How do you cover a protein surface where aromatic rings and aliphatic side chains sit among charges of both signs? That is the problem posed by this site on Protein PET54 from Saccharomyces cerevisiae. A binder has to bury the nonpolar patches on its strands and loops without stranding the neighboring charges away from water.

Target sequence: MKASSKAIKLVLDHLKSTGRVLGSVESGNSATISEKTASVNKQQQLQEKKPSVLQYRSYNPYLVKEDFLSILPENLYKKRGQFTNELDFQLMKVRDPKYFQFKDQYYLFFNDYNSLTEYIKLTKHSRINKIRVKMTPLAQPLPTLLTKLQRYSKNLYNAFRSSEQYFEGLNEKVDVSGEFTTNQLRSILDSVEEIENKSVLVWNIPTKLRSHDILNYFWFYNIRSSFKIYWDDEMKRNLRFISFENSHDAYRFKRNYHGLLAKELLTLSEKGDAADYSLEMDDSKILIEHLSE

Starting minibinder, 102 residues: SDEVRELLMRARFLLFTAMFLIANAEDLADQGDYEEAIRLFNMALIILEKALDLLDQARKKAEELGDPSLAEKIRDEMKEARERLELAEERIQRAEQKLKEK

A model of the two together, with the target as the first chain:
């Protein structure tokens, strides 16, 4: 872990700045004193490992960093760029570590807990798309958060390289041992962002189209990896991961094919009879999600 | 158990797929394409109902295996899934009203 990050360091330092210690030194054999001691220890453990991360739950998968900046007071926001240096945060869509599907929540990673607290204060009465904002400090201990992010990052990295590495890696243990470093967290976030910028999830590509068919048909998009992550025969839903050599091709792919009828893709590929492709509920529209947006 | 784990994994895949369909339907409704939005919302409902069925099966098996902690977690997931289903139903009604107004 070579990258240095003030935000990552401050998260770890903030967790080390322990919470309240209620003074278990008060003598007595009463159950009340025992309850206090146990409560203090639990609070101390939670606060010592609490990251400087805000959780925002939303069904809207299209929120971007600007949406979270635009709800700050106008005089602070309108300075553009200059303002963001003082309340800088990294936005992450929270995704399932196996299928990379959006989990109806976002994480905002702050440089330190004071910045997190200030953001909450400044946005307490704000709305995003007319929905009241409820920003909640993440309750997960830092080791739990790092383990989840490491699992996600490893699965995503393996998928970016090949289907074989993705499937072989699903059951491998994630080794998060020893003391956690701010460089580890920052390295994970940077790796995730780089790969997500070059990757898409695609629903409803006809099951007859195999990975080599996808590569052949889309040869001009510089596809690095393409494979089916999961499918449900009963509901006739499948999910494909496609990664590209660059982010421009990922954006261009979504722009050109999102909402296309899947039977039109079968016709263009010359790969079979469109009648063999059947989705009883929708006429097989291809839906594409770019992982970074 | 492995059976419960498989049921939960499938249910979660369907849940998140339905939510992506809902998001696309809302985008279509914002563009005024209410007929297509309603189609996607209805598809999401069907998928959510199946996901709820799978969660209910997983909850029952967790109870049979004597794991009340897991059963309670699944109950919480079912509550969240029902909220998503109610959201989709509400959005269908709104889109149908907007279609009639046109």
């Amino acid at each position: 872990m070579k990258a240095s990050s003030k935000a990552i360091k401050l998260v770890l330092d903030h967790l080390k700045s322990t919470g309240r210690v209620l003074g278990s030194v008060e003598s007595g054999n009463s159950a009340t004193i025992s309850e206090k001691t146990a409560s203090v220890n639990k609070q101390q453990q939670l606060q010592e490992k609490k990251p400087s991360v805000l959780q925002y739950r939303s069904y809207n998968p299209y929120l971007v960093k600007e949406d979270f900046l635009s709800i700050l007071p106008e005089n602070l926001y309108k300075k553009r760029g200059q303002f963001t240096n003082e309340l800088d945060f990294q936005l992450m869509k929270v995704r399932d570590p196996k299928y990379f599907q959006f989990k109806d929540q976002y994480y905002l990673f702050f440089n330190d807990y004071n910045s997190l607290t200030e953001y909450i204060k400044l946005t307490k009465h704000s709305r995003i798309n007319k929905i009241r904002v409820k920003m909640t400090p993440l309750a997960q201990p830092l080791p739990t958060l790092l383990t989840k992010l490491q699992r996600y990052s490893k699965n995503l990295y393996n998928a970016f390289r090949s289907s074989e590495q993705y499937f072989e890696g699903l059951n491998e243990k994630v080794d998060v041992s020893g003391e956690f470093t701010t460089n580890q967290l920052r390295s994970i976030l940077d790796s995730v962002e780089e790969i997500e910028n070059k990757s898409v999830l695609v629903w409803n590509i006809p099951t007859k189209l195999r990975s080599h068919d996808i590569l052949n048909y889309f040869w001009f998009y510089n596809i690095r990896s393409s494979f089916k992550i999961y499918w449900d025969d009963e509901m006739k839903r499948n999910l494909r991961f496609i990664s590209f050599e660059n982010s421009h091709d990922a954006y261009r792919f979504k722009r050109n094919y999102h909402g296309l009828l899947a039977k039109e893709l079968l016709t263009l590929s010359e790969k079979g009879d469109a009648a063999d492709y059947s989705l009883e509920m929708d006429d097989s529209k291809i839906l594409i999600e770019h992982l970074s947006e | 158990s492995d059976e419960v784990r498989e049921l939960l994994m499938r249910a979660r895949f369907l849940l998140f797929t339905a939510m992506f369909l809902i998001a696309n339907a809302e985008d279509l409704a914002d563009q005024g394409d209410y007929e297509e939005a309603i189609r996607l919302f209805n598809m999401a409902l069907i998928i959510l109902e199946k996901a709820l069925d799978l969660l209910d099966q997983a909850r029952k098996k967790a109870e049979e295996l004597g794991d009340p902690s897991l059963a309670e977690k699944i109950r919480d997931e079912m509550k969240e899934a029902r909220e998503r289903l109610e959201l989709a139903e509400e959005r269908i009604q709104r889109a149908e009203q907007k279609l009639k107004e046109k």

The binder's first helix makes most of the contacts, with help from the second and third. Each mutant is compared with the baseline, meaning the best design so far. All structures and binding effects here come from computation, not from experiment.

## M43Q

M43Q, on the binder's second helix, makes no real difference in silico. Met43 only grazes target Arg237 and Asp282, whereas glutamine hydrogen bonds to Arg237 and rests against target Asp283. Elsewhere, binder Thr17 loses its hydrogen bond to target Trp203, which may offset the gain. The starting design remains the baseline.

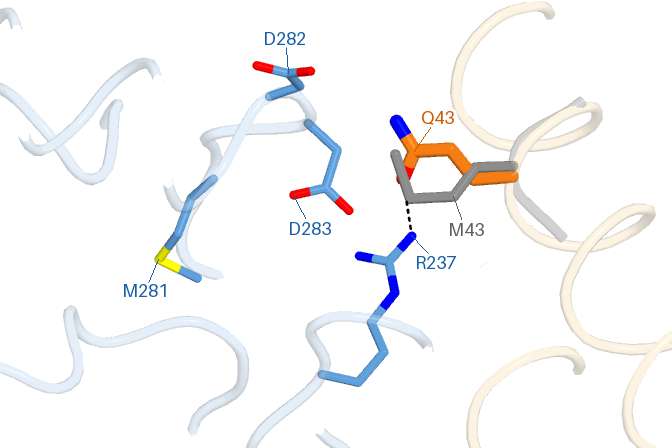
M43Q beside target Arg237, Asp282 and Asp283, with the old side chain in gray, the new one in orange and target residues in blue. Only one of the repeated predictions is pictured each time, with dashes for its possible hydrogen bonds; only those that persist from model to model count as bonds in the text.

## F13W

On the first helix, F13W is computed to be highly unfavorable. Binder Phe13 nestles among target Tyr99, Gln101, Tyr230 and Leu239, with a backbone hydrogen bond to Gln101. With tryptophan, the model cannot place the binder reliably. The double ring may be a poor match for this pocket, and phenylalanine stays.

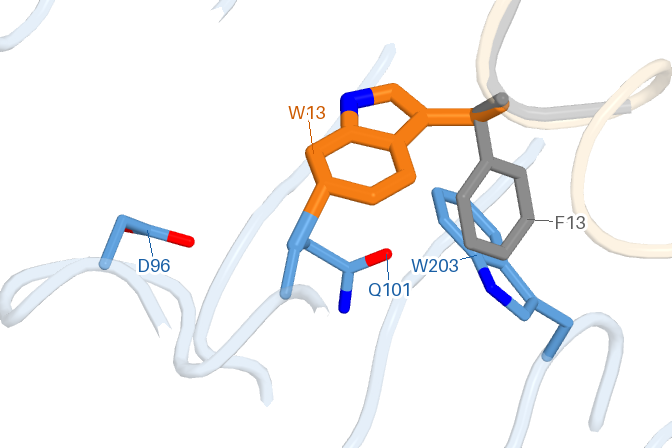
F13W with target Asp96, Gln101 and Trp203, the old binder overlaid on the new pose.

## M43E

The M43E mutant outperforms the baseline in silico. Where methionine hardly reached the target, glutamate lies against target Arg237 and forms a salt bridge with it. Glutamine has almost the same shape and brought no benefit, so the negative charge is the likely source of the gain. M43E is carried forward.

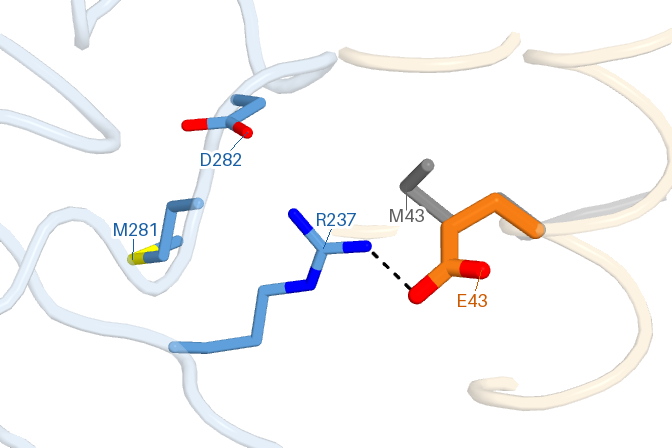
M43E with target Arg237, Met281 and Asp282.

## I47Y

With I47Y, one turn along the second helix, the modelled interaction is about as strong as before. Isoleucine touches target Arg237; tyrosine keeps that contact, adds a hydrogen bond to it and reaches target Met235. However, binder Leu14 and Lys50 both lose touch with Met235, so the ring may simply redistribute the packing. Ile47 is retained.

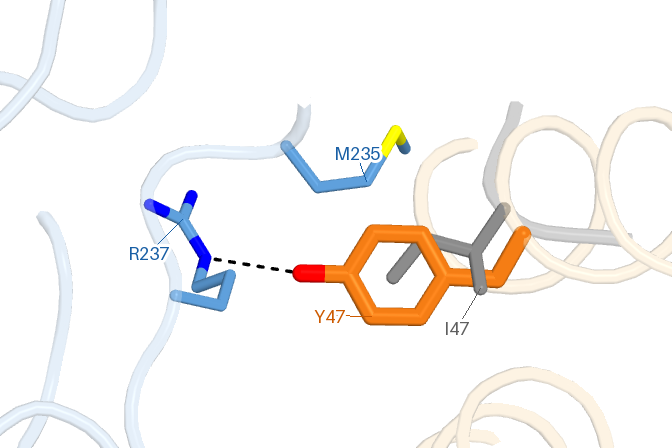
I47Y next to target Met235 and Arg237.

## M9Y

M9Y, on the first helix, is computed to be roughly neutral. Methionine lies against Lys98 and Tyr99 in a target loop, while tyrosine only brushes Lys98. That local loss has little apparent cost, perhaps because contacts form elsewhere, such as binder Phe13 with target Trp203. The baseline is unchanged.

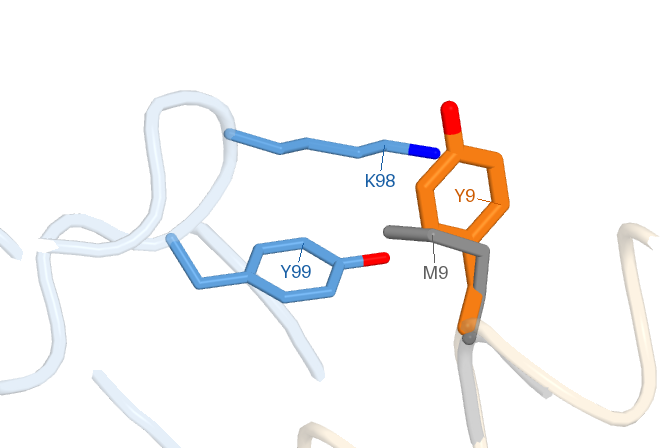
M9Y with target Lys98 and Tyr99.

## M9W

With M9W, the modelled interface improves. Tryptophan keeps methionine's contacts with target Lys98 and Tyr99 and extends along the loop to Asp96 and Pro97. Since tyrosine did not help, aromatic character alone seems insufficient; the broader indole probably covers surface that the other side chains miss. M9W joins M43E in the baseline.

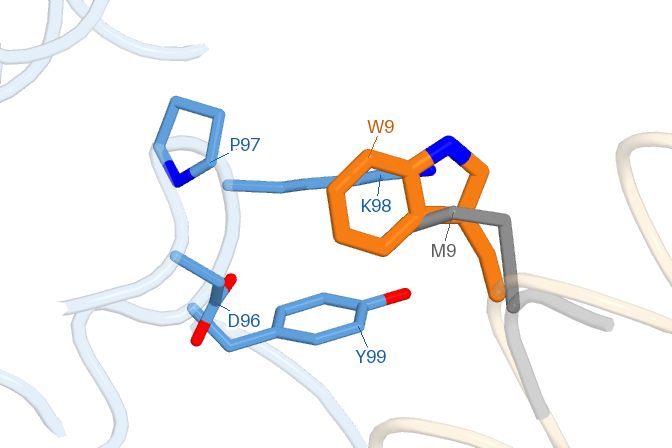
M9W with target Asp96, Pro97, Lys98 and Tyr99.

## F13Y

The F13Y mutant is far less likely to bind, by the model. In this baseline, binder Phe13 is surrounded by target Tyr99, Gln101, Tyr230, Arg237 and Leu239. Tyrosine adds only a hydroxyl, yet no dependable binding arrangement emerges. The pocket may lack either the room or a hydrogen bond partner for that group, and the substitution is dropped.

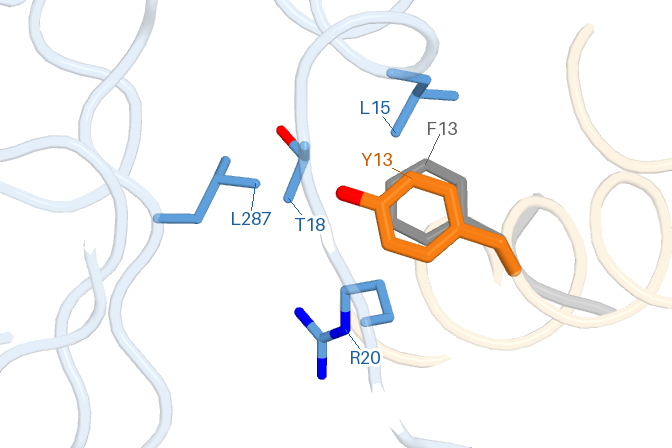
F13Y with target Leu15, Thr18, Arg20 and Leu287, the old binder superimposed on the new pose.

## E43D

E43D underperforms in silico by a wide margin. Aspartate keeps the charge that binder Glu43 uses to pair with target Arg237, but it is one methylene shorter, and the binder's placement becomes uncertain. Reach may matter along with charge, although that alone hardly explains so large a drop. Glu43 stays.

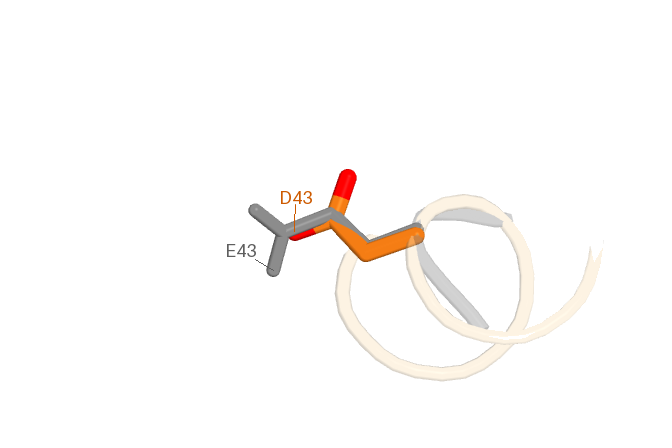
E43D with the old binder overlaid on the new pose and no target residue near enough to draw.

## F20W/D27E

F20W/D27E changes two positions on the first helix, and the modelled interaction gets slightly stronger. Binder Phe20 sits against target Trp203, Leu287, Ile288 and Glu289. Tryptophan holds on to these and also spans to Pro61 and Tyr62 in a target loop. At binder position 27, aspartate and glutamate both touch Tyr62 and hydrogen bond to it.

The wider ring is a plausible explanation, but neither substitution is tested alone, so the credit belongs to the pair. Both enter the baseline.

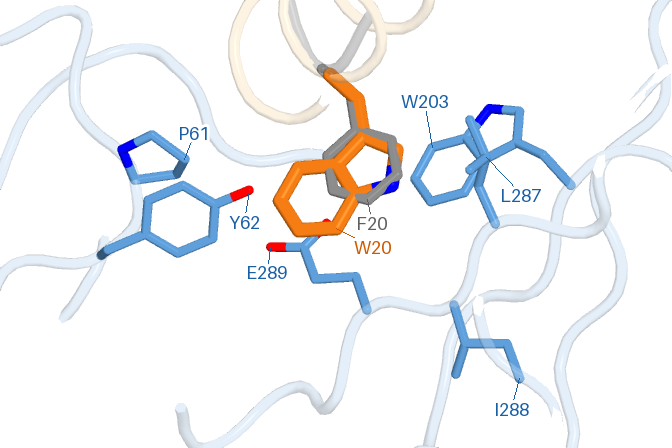
F20W among target Pro61, Tyr62, Trp203, Leu287, Ile288 and Glu289.

## M19K

With M19K on the first helix, the modelled interface deteriorates sharply. Methionine leans on the ring of target Tyr59, and lysine leaves it for a salt bridge with target Asp104. Binder Phe13 also loses its backbone hydrogen bond to target Gln101, among other shifts.

A salt bridge must repay the cost of pulling water off its charges, and in the baseline Asp104 already has a partner in binder Arg84. The new pair probably cannot make up for what is lost. Met19 is kept.

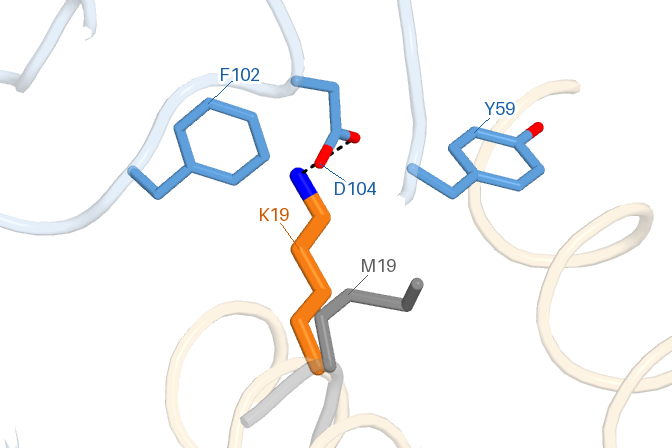
M19K with target Tyr59, Phe102 and Asp104.

## R84K

R84K, on the third helix, performs on a par with the baseline in silico. Lysine does what arginine did, touching target Tyr59 and forming a salt bridge with target Asp104. Either long, positive side chain appears to serve here, and the baseline keeps arginine.

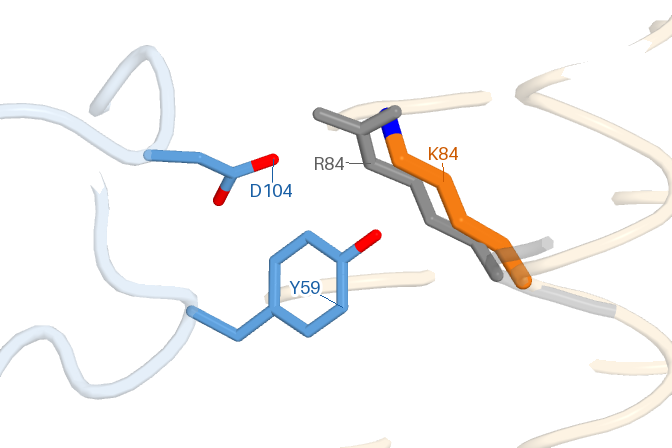
R84K beside target Tyr59 and Asp104.

## E43M

E43M restores the starting residue and is computed to be strongly unfavorable. It removes the carboxylate that pairs with target Arg237, and the model no longer settles on a trustworthy complex. This supports a role for the salt bridge. Still, the starting design did form a modelled interface with Met43, and the contacts do not explain why this later background is so sensitive. Glutamate remains.

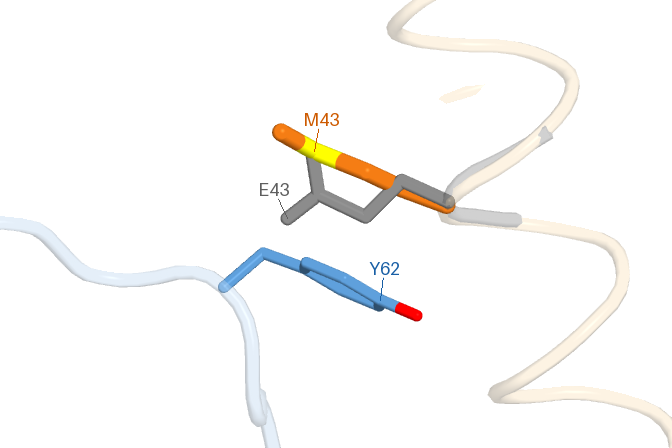
E43M with target Tyr62, the old binder laid over the new pose.

## F13L

F13L makes the modelled interaction much weaker. Phenylalanine fits against target Tyr99, Tyr230 and Leu239, whereas leucine leaves the binder's position in doubt. Leucine is hydrophobic too, but it is smaller and branched, so it probably cannot fill the space as a flat ring does. Phe13 is retained.

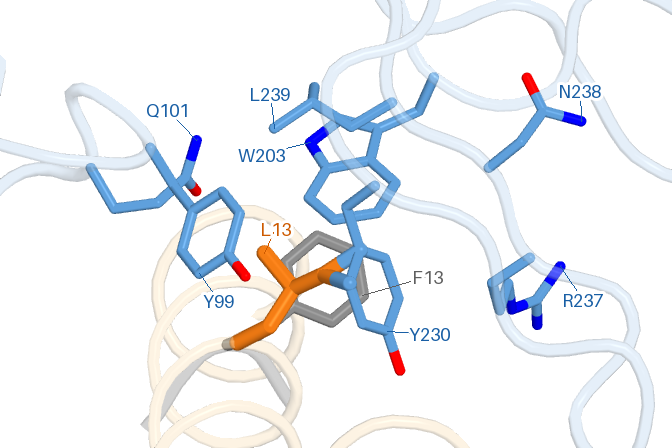
F13L with target residues including Tyr99, Gln101, Trp203, Tyr230 and Leu239.

## L14H/I47D

The L14H/I47D mutant is about as likely to bind as the baseline, by the model. On the first helix, histidine preserves leucine's contacts with target Asp232 and Met235 and adds hydrogen bonds to target Tyr230 and Asp232. On the second, aspartate replaces isoleucine's packing against target Arg237 with a salt bridge and also touches Met235.

Meanwhile, binder Arg10 loses its salt bridge to target Glu234. That loss and the cost of burying polar groups may cancel the new bonds, though the effects of the two substitutions cannot be separated. Neither is adopted.

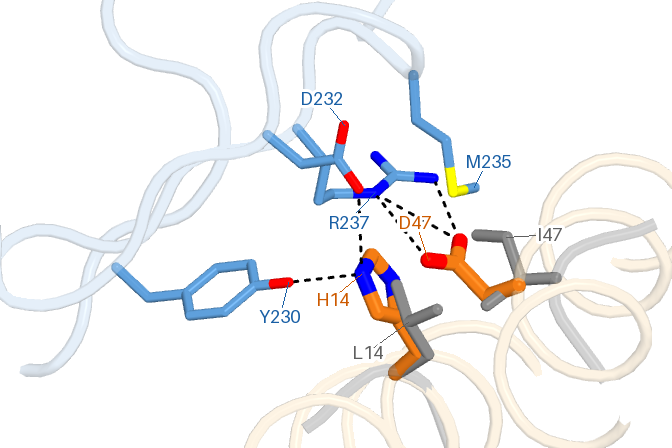
L14H/I47D with target Tyr230, Asp232, Met235 and Arg237.

## What PET54 asks of a binder

The best design overall is M9W/F20W/D27E/M43E. It far outperforms the starting design in silico, and its interface is predicted with confidence.

Final sequence: SDEVRELLWRARFLLFTAMWLIANAEELADQGDYEEAIRLFNEALIILEKALDLLDQARKKAEELGDPSLAEKIRDEMKEARERLELAEERIQRAEQKLKEK

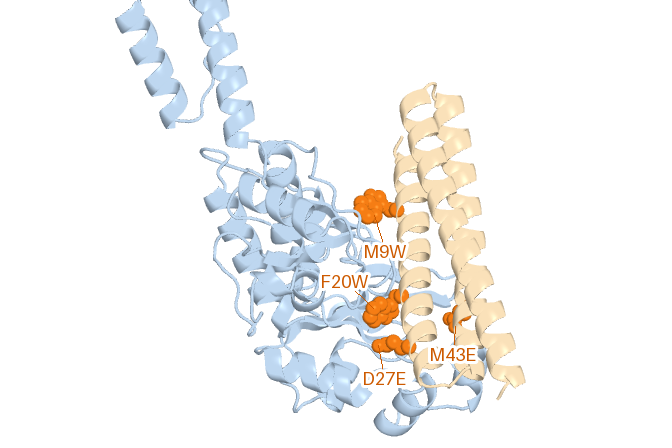
The whole final complex, with the target in pale blue, the binder in pale orange and side chains that differ from the start as orange spheres.

The predictions favor a first helix whose aromatic side chains are each sized to their own patch. Binder position 13 calls for phenylalanine in the pocket lined by target Tyr99, Tyr230 and Leu239. Position 9 does best with tryptophan across the target loop from Asp96 to Tyr99. Tryptophan at 20 and glutamate at 27, both touching target Tyr62, offer a small predicted benefit as a pair.

Around this core, the model prefers glutamate at binder position 43, which seems to combine the charge and length needed for target Arg237. It favors methionine over lysine at 19, against target Tyr59, and accepts arginine or lysine at 84, opposite target Asp104. Position 47 is more forgiving, tolerating tyrosine, or aspartate when paired with histidine at 14.

The changes to avoid, by these predictions, are enlarging, shrinking or hydroxylating binder Phe13, shortening Glu43 or removing its charge, and trading the packing of Met19 for a lysine salt bridge. An added hydrogen bond or ion pair does not by itself promise a stronger modelled interaction, so weigh each against the contacts it displaces.